# Exploring replacements in a minibinder against RPABC1

The target is subunit RPABC1 of DNA-directed RNA polymerases I, II, and III, from Glomeromycetes.

Target sequence: MSVLLTESSEQEAARLYRVYKTVKRMVADRGYVVAEHEIPADLDAFREKCTDSGVVNREKMMFQVQKRDDPTEQLLVTFPTEKPVGVKYLKTICTRMSETKVTRGIIVYQGNMTAAANKAIQSMNQGDRVPDKAYYEIDSFSEAELLVNITEHQLVPTHIVLTDEEKKTLLKK

Starting binder sequence: SREAIRRMVGILGRYAPFPEALPKDYVREAIKALPEEEYEELERELRERLEPLKEVFGEEEIEEHIKASMELVREELRRQR

In silico complex, binder last:
Amino acid sequence: MSVLLTESSEQEAARLYRVYKTVKRMVADRGYVVAEHEIPADLDAFREKCTDSGVVNREKMMFQVQKRDDPTEQLLVTFPTEKPVGVKYLKTICTRMSETKVTRGIIVYQGNMTAAANKAIQSMNQGDRVPDKAYYEIDSFSEAELLVNITEHQLVPTHIVLTDEEKKTLLKK
Amino acid sequence: SREAIRRMVGILGRYAPFPEALPKDYVREAIKALPEEEYEELERELRERLEPLKEVFGEEEIEEHIKASMELVREELRRQR
Repeated sequence: MSVLLTESSEQEAARLYRVYKTVKRMVADRGYVVAEHEIPADLDAFREKCTDSGVVNREKMMFQVQKRDDPTEQLLVTFPTEKPVGVKYLKTICTRMSETKVTRGIIVYQGNMTAAANKAIQSMNQGDRVPDKAYYEIDSFSEAELLVNITEHQLVPTHIVLTDEEKKTLLKK
Repeated sequence: SREAIRRMVGILGRYAPFPEALPKDYVREAIKALPEEEYEELERELRERLEPLKEVFGEEEIEEHIKASMELVREELRRQR
């Protein structure tokens, strides 16, 4: 009996349903339009939407939303199967973003992102934001991070934690 | 100056590999602090910034972006003369 070695398809679906709800809420809190019916009401609804033959199909979890204040700003949220997530996956997602004219991406990864993938994302995200201009930006979150409802903990505020450089800038003024 | 180079690299590099999206008006403003003698260093810094993206988008795409970026910078400089 090897029950202790692997997650069952039922356990995976329950876990990914929680991840899915958390991601949908997170992007809604960030100002993207997520209608209530777009969040599966229960695990059975999630399974109907996102499984093939009882196994979660992560491609079916992928979704795209637009910003409430600016419908031309769109966000693609993806759930790769790869462990770790590397530059090959980044190329796939960036190609899709280019084809659909989407400039924001979120990668919800299991396991790790490779060092090369992290460096590529950092390169993409580096630079001043140009007001009223489109630019490409990709964020990544682990499934483990999203299983913890940060908003419900109250000890992790919704505002961004400042980097050391941002703290230095504030303290100079 | 190095600050001017870093700012321009940030503007140009954020759009790789999509040179058609480069913001001409922001490039035009950033040129004002960037003398033409620094354009070789600018190109070198841009190439360094974009090196991690070559595996993602391909060397050809990144080199085309660098070329298009430097052409835009030189074109906007000429428009101010």

All structures and binding effects described here are predicted by computation, not measured in a laboratory.

## Arg7 to Val and Arg14 to Met

The binder's Arg7 grazes target Asp128. Its loop residue Arg14 forms a salt bridge with target Glu137 and hydrogen bonds to the target backbone from Met124 to Gln126. With Val and Met in their places, the modelled interaction gets much weaker, and the starting sequence remains the working design.

No reliable binding pose emerges. Losing the charge and hydrogen bond donors at position 14 is a likely cause, although the two replacements are not tested separately.

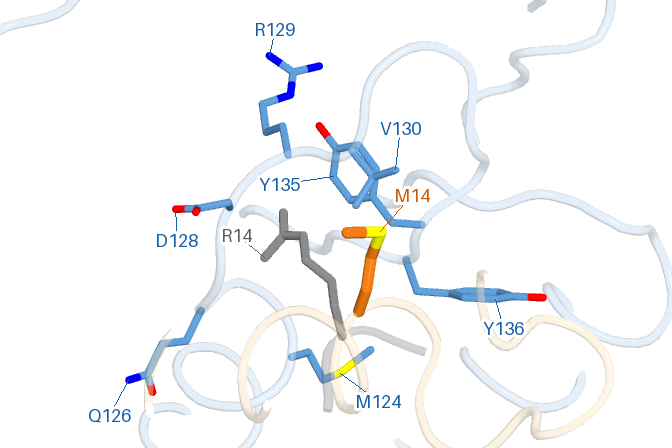
Arg14 to Met near target Met124, Gln126 and Tyr135, with the old side chain gray, the new one orange and target residues blue. Throughout, dashed lines are the polar contacts of just the one model drawn; a bond that most other predictions lack is treated as absent in the text.

## Ala16 to Asp and Tyr26 to Arg

Ala16, in the binder's loop, has no steady partner, while Tyr26 in helix 2 rests against target Val130 and Pro131. The modelled interaction gets stronger, and this mutant becomes the working design.

Asp16 lies against target Tyr135 and forms a salt bridge with target Lys133, and Arg26 pairs with target Asp128. Binder Gly10 also gains a backbone hydrogen bond to that aspartate. Complementary charges plausibly outweigh the lost aromatic contact.

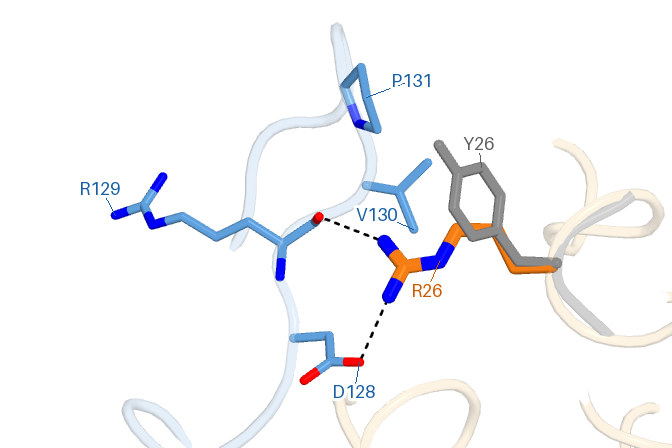
Tyr26 to Arg beside target Asp128, Arg129, Val130 and Pro131.

## Leu53 to His and Glu55 to Ser

In the binder's helix 3, Leu53 sits against target Ala120, Ser123 and Met124, and Glu55 touches target Val87. These replacements make the modelled interaction much weaker and are dropped.

The mutant cannot be placed with confidence. Polar histidine may be a poor match for the largely nonpolar patch that leucine covers.

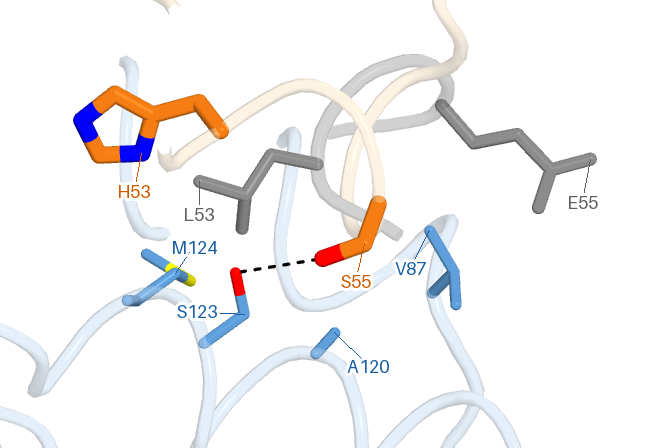
Leu53 to His and Glu55 to Ser, with target Val87, Ala120, Ser123 and Met124.

## Phe18 to Met and Leu53 to Met

The binder's loop residue Phe18 contacts target Ser98, Lys101 and Thr103, while Leu53 covers the patch around target Met124. With methionine at both positions, the modelled interaction gets weaker, so the working design stands.

Met18 keeps only target Ser98, Met53 loses target Ser123, and binder Asp16 loses its salt bridge. Flexible methionines may seat the binder less snugly.

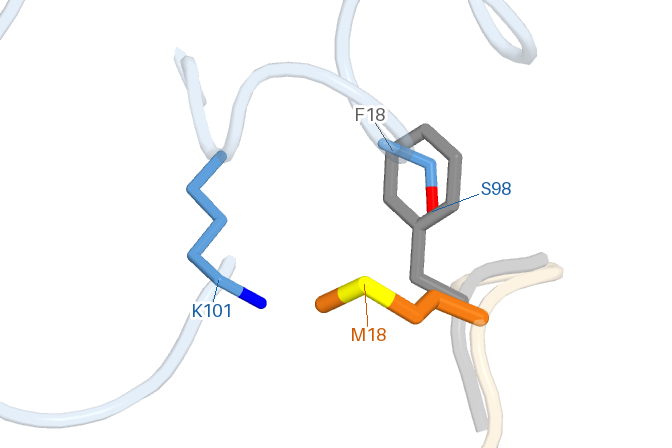
Phe18 to Met near target Ser98 and Lys101.

## Phe18 to Ile and Arg49 to Tyr

Binder Phe18 again starts beside target Ser98, Lys101 and Thr103. Arg49, in helix 3, touches target Gln126 and hydrogen bonds through its backbone to target Ser123. The modelled interaction becomes far weaker, and neither replacement is kept.

Without a dependable pose, contacts cannot explain the result. One possibility is that a rigid ring fits poorly at position 49.

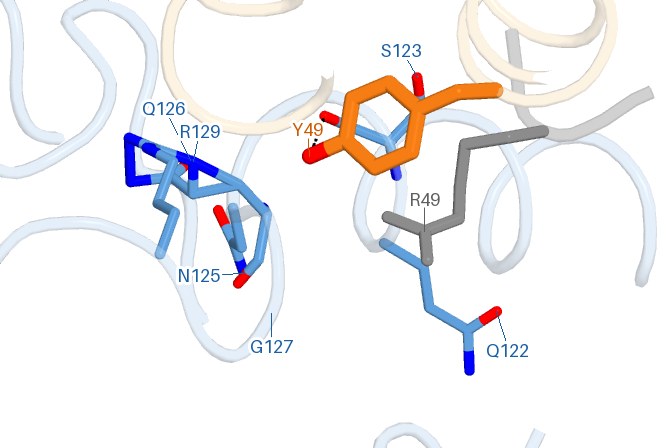
Arg49 to Tyr near target Gln122, Ser123 and Gln126.

## Arg14 to Lys and Arg49 to Lys

Binder Arg14 engages target Glu137 and the backbone of target Met124 and Gln126, while Arg49 meets target Ser123 and Gln126. Two lysines give a stronger modelled interaction, and both enter the working design.

Lys14 preserves the salt bridge and bonds to the backbone of target Met124 and Asn125. Lys49 adds hydrogen bonds to the backbone of target Ser123 and Gln126. Lysine's compact charged tip may fit these carbonyls better, though either replacement could be responsible.

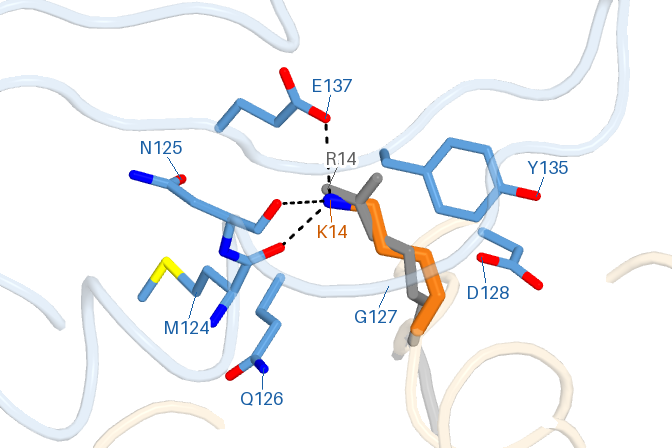
Arg14 to Lys among target Met124, Asn125, Tyr135 and Glu137.

## Phe18 to Gln and Ala21 to Asn

In the binder's loop, Phe18 now touches target Thr103 and Ala134, and the backbone of Ala21 hydrogen bonds to target Lys133. The modelled interaction gets stronger, so both replacements are carried forward.

Gln18 has no lasting target contact, and Asn21 keeps the same backbone bond. The contacts do not explain the gain, but they suggest that an aromatic ring at position 18 is dispensable.

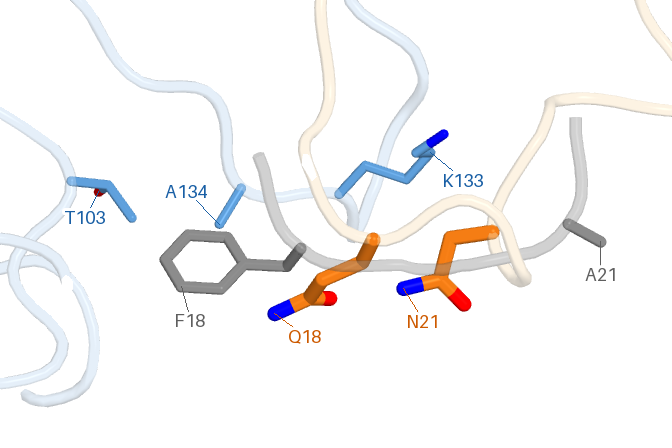
Phe18 to Gln and Ala21 to Asn, with target Thr103, Lys133 and Ala134.

## Leu22 to Arg and Glu55 to Leu

The binder's loop residue Leu22 only brushes target Lys133, and Glu55 leans on target Val87. The modelled interaction is essentially unchanged, and the working design stays as it is.

Arg22 and Leu55 reproduce the old contacts despite very different chemistry, which suggests that both positions are tolerant.

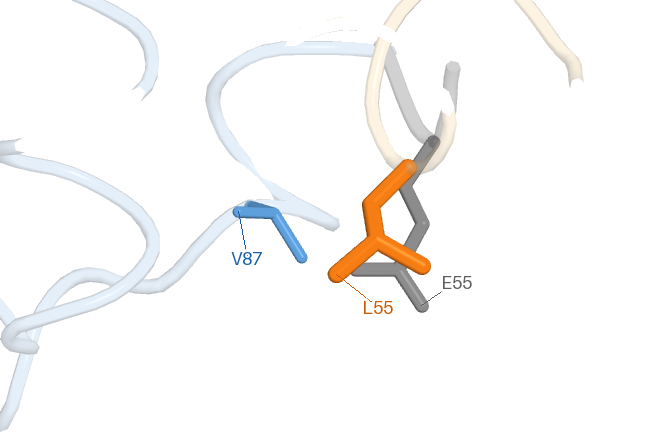
Glu55 to Leu beside target Val87.

## Lys14 to Arg and Ala33 to Gly

Binder Lys14 holds target Glu137 and the backbone of target Met124 and Asn125, whereas Ala33 in helix 2 has no steady target contact. This pair weakens the modelled interaction and is set aside.

Arg14 retains those bonds and adds one to the backbone of target Gly127, so the contacts offer no clear explanation. A preference for lysine would fit the earlier lysine mutant, but glycine could also destabilize the helix.

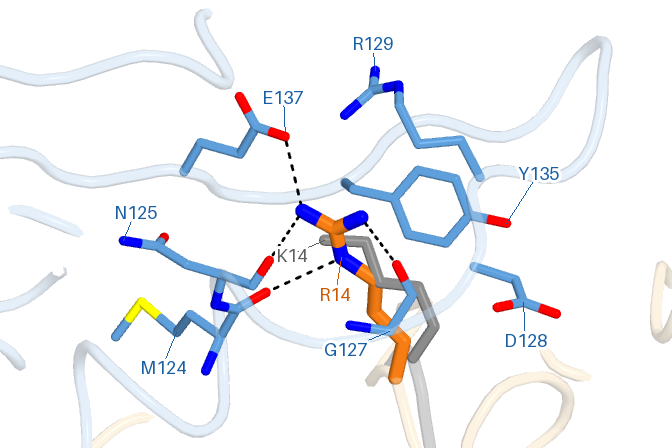
Lys14 to Arg near target Met124, Asn125, Gly127 and Glu137.

## Leu22 to Phe and Leu53 to Phe

Binder Leu22 makes glancing contact with target Lys133, and Leu53 fits against target Ala120, Ser123 and Met124. Phenylalanine at both sites leaves the modelled interaction much weaker, so the leucines stay.

Phe22 finds no steady partner, and Phe53 loses target Ala120. The binder shifts, breaking the backbone bond of its Gly10. The ring at position 53 may be too bulky for this patch.

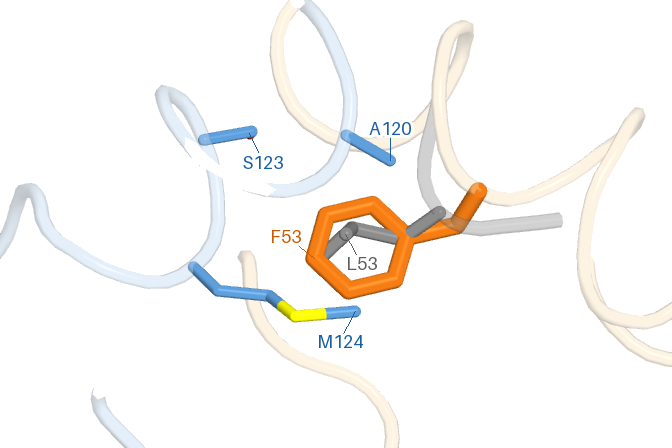
Leu53 to Phe against target Ala120, Ser123 and Met124.

## Ile11 to Arg and Leu50 to Ser

Ile11 in the binder's helix 1 lightly touches target Asp128, as Leu50 in helix 3 does target Ser123. The modelled interaction gets far weaker, and the mutant is discarded.

No trustworthy pose is found. Such slight original contacts hardly account for the loss, so these hydrophobic residues may instead support the binder's own fold.

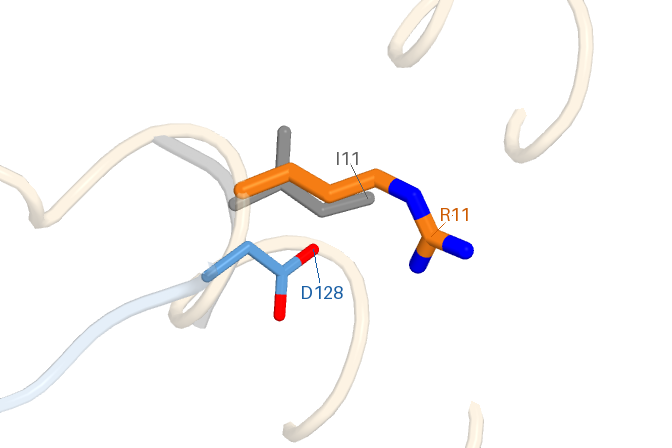
Ile11 to Arg beside target Asp128.

## Lys14 to Trp and Glu55 to Asp

Binder Lys14 links target Glu137 with the nearby target backbone, and Glu55 contacts target Val87. The result is a much weaker modelled interaction, and the working design is retained.

In a shifted pose, Trp14 lies against target Tyr136 without lysine's polar bonds, and Asp55 merely skims target Val87 and Ala116. Binder Gly10 and Asp16 lose their bonds too, suggesting that Lys14 helps position the surrounding segment.

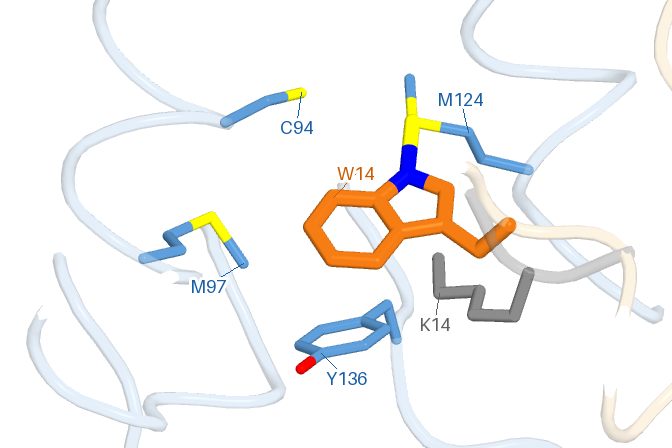
Lys14 to Trp, with target Cys94, Met97, Met124 and Tyr136.

## Pro23 to Tyr and Phe57 to Gln

The binder's loop residue Pro23 rests on target Val130, and Phe57 in helix 3 nestles against target Cys94, Met124 and Tyr136. Replacing them makes the modelled interaction far weaker, so both remain.

Tyr23 and Gln57 make only faint contacts, and binder Asn21 loses its backbone bond. Glutamine probably cannot cover the hydrophobic patch as phenylalanine does, and losing proline may loosen the loop.

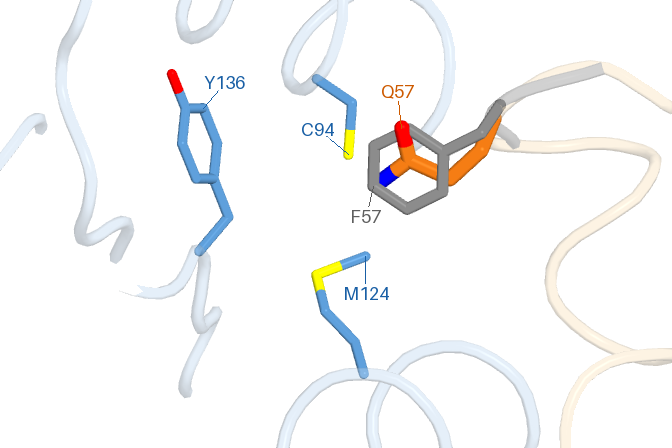
Phe57 to Gln near target Cys94, Met124 and Tyr136.

## Gly10 to Met and Arg26 to Gln

Gly10 in the binder's helix 1 shares a backbone hydrogen bond with target Asp128. Arg26 now only grazes target Arg129, Val130 and Pro131. The modelled interaction weakens sharply, and neither replacement is adopted.

Gln26 gains a hydrogen bond to target Asp132, but Met10 lacks glycine's backbone bond, and binder Asp16 and Asn21 lose their bonds to target Lys133. A side chain at position 10 may keep the two backbones apart.

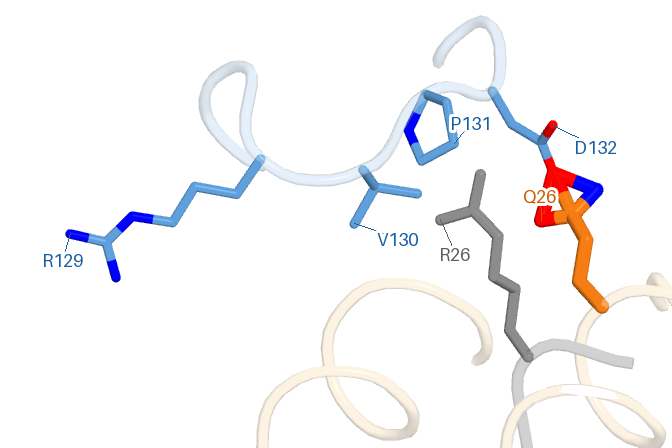
Arg26 to Gln beside target Arg129, Val130, Pro131 and Asp132.

## Lys49 to Leu and Leu50 to Thr

Binder Lys49 donates hydrogen bonds to the backbone of target Ser123 and Gln126, while Leu50 just reaches that serine. In this mutant the modelled interaction is much weaker, and the working design holds.

Leu49 still touches both target residues, but its side chain cannot hydrogen bond. Thr50 remains peripheral. The missing bonds, poorer helix support from threonine, or both may explain the loss.

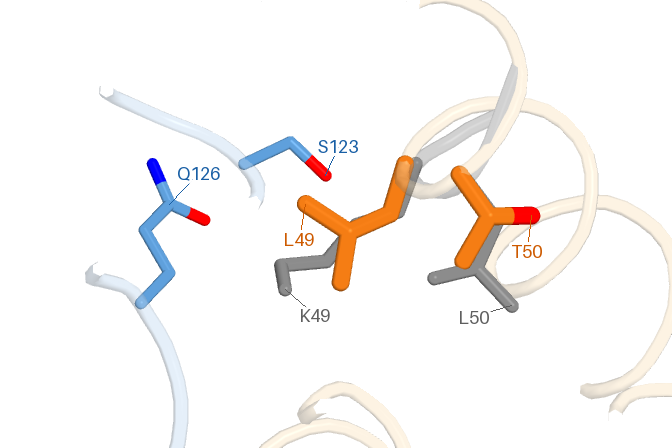
Lys49 to Leu and Leu50 to Thr, with target Ser123 and Gln126.

## Lys14 to Trp and Asp16 to Pro

Binder Lys14 and Asp16 form salt bridges with target Glu137 and Lys133, respectively. With Trp and Pro, the modelled interaction gets far weaker, and the mutant is dropped.

The binder shifts, leaving Trp14 in faint contact with target Tyr135 and Pro16 without a steady partner. Removing both charge pairs probably unseats the loop.

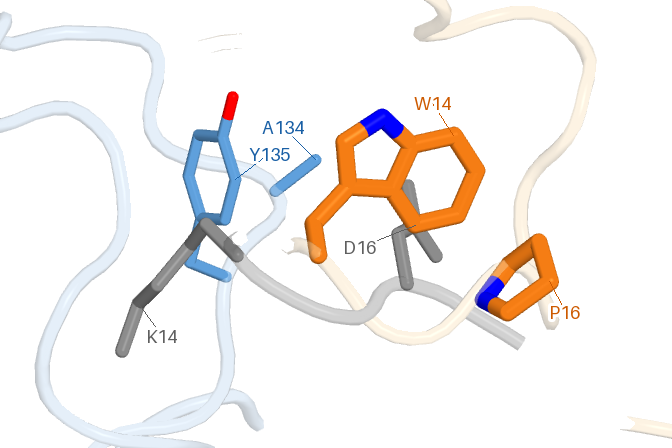
Lys14 to Trp and Asp16 to Pro near target Ala134 and Tyr135.

## The final design and what this target wants

The best design overall is: SREAIRRMVGILGKYDPQPENLPKDRVREAIKALPEEEYEELERELREKLEPLKEVFGEEEIEEHIKASMELVREELRRQR

It carries Arg14 to Lys, Ala16 to Asp, Phe18 to Gln, Ala21 to Asn, Tyr26 to Arg and Arg49 to Lys. Its modelled interaction is much stronger than the starting binder's, and its interface is predicted with confidence.

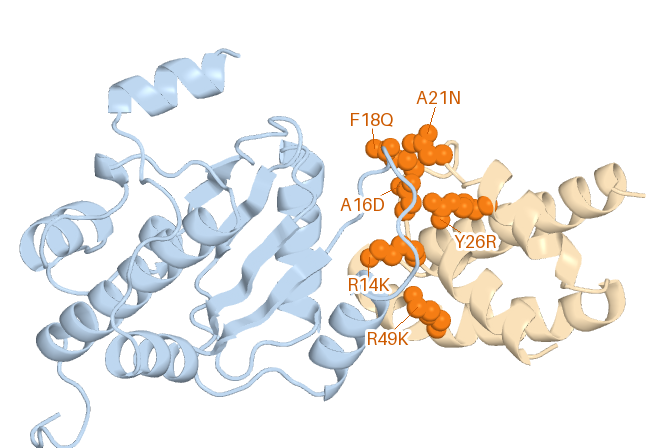
The final complex, with the target pale blue, the binder pale orange and side chains that differ from the start as orange spheres.

Because replacements come in pairs, preferences at single positions are inferences. In the polar part of the interface, the predictions favor lysine at binder positions 14 and 49, where it reaches target backbone carbonyls between Ser123 and Gln126. Lys14 also pairs with target Glu137, and aspartate at binder position 16 complements target Lys133. Glycine at binder position 10 appears to allow a close backbone approach to target Asp128.

In the nonpolar part, the predictions favor keeping binder Leu53 and Phe57, which join the untested Val56 over target Leu90, Cys94, Ala120, Met124 and Tyr136. Binder Pro23 covers target Val130, while Ile11 and Leu50 seem best left hydrophobic. Binder positions 18, 22 and 55 appear to allow some variation.

The predictions argue against uncharged side chains at binder positions 14 and 49, bulk at 10, rings at 53 and a polar residue at 57.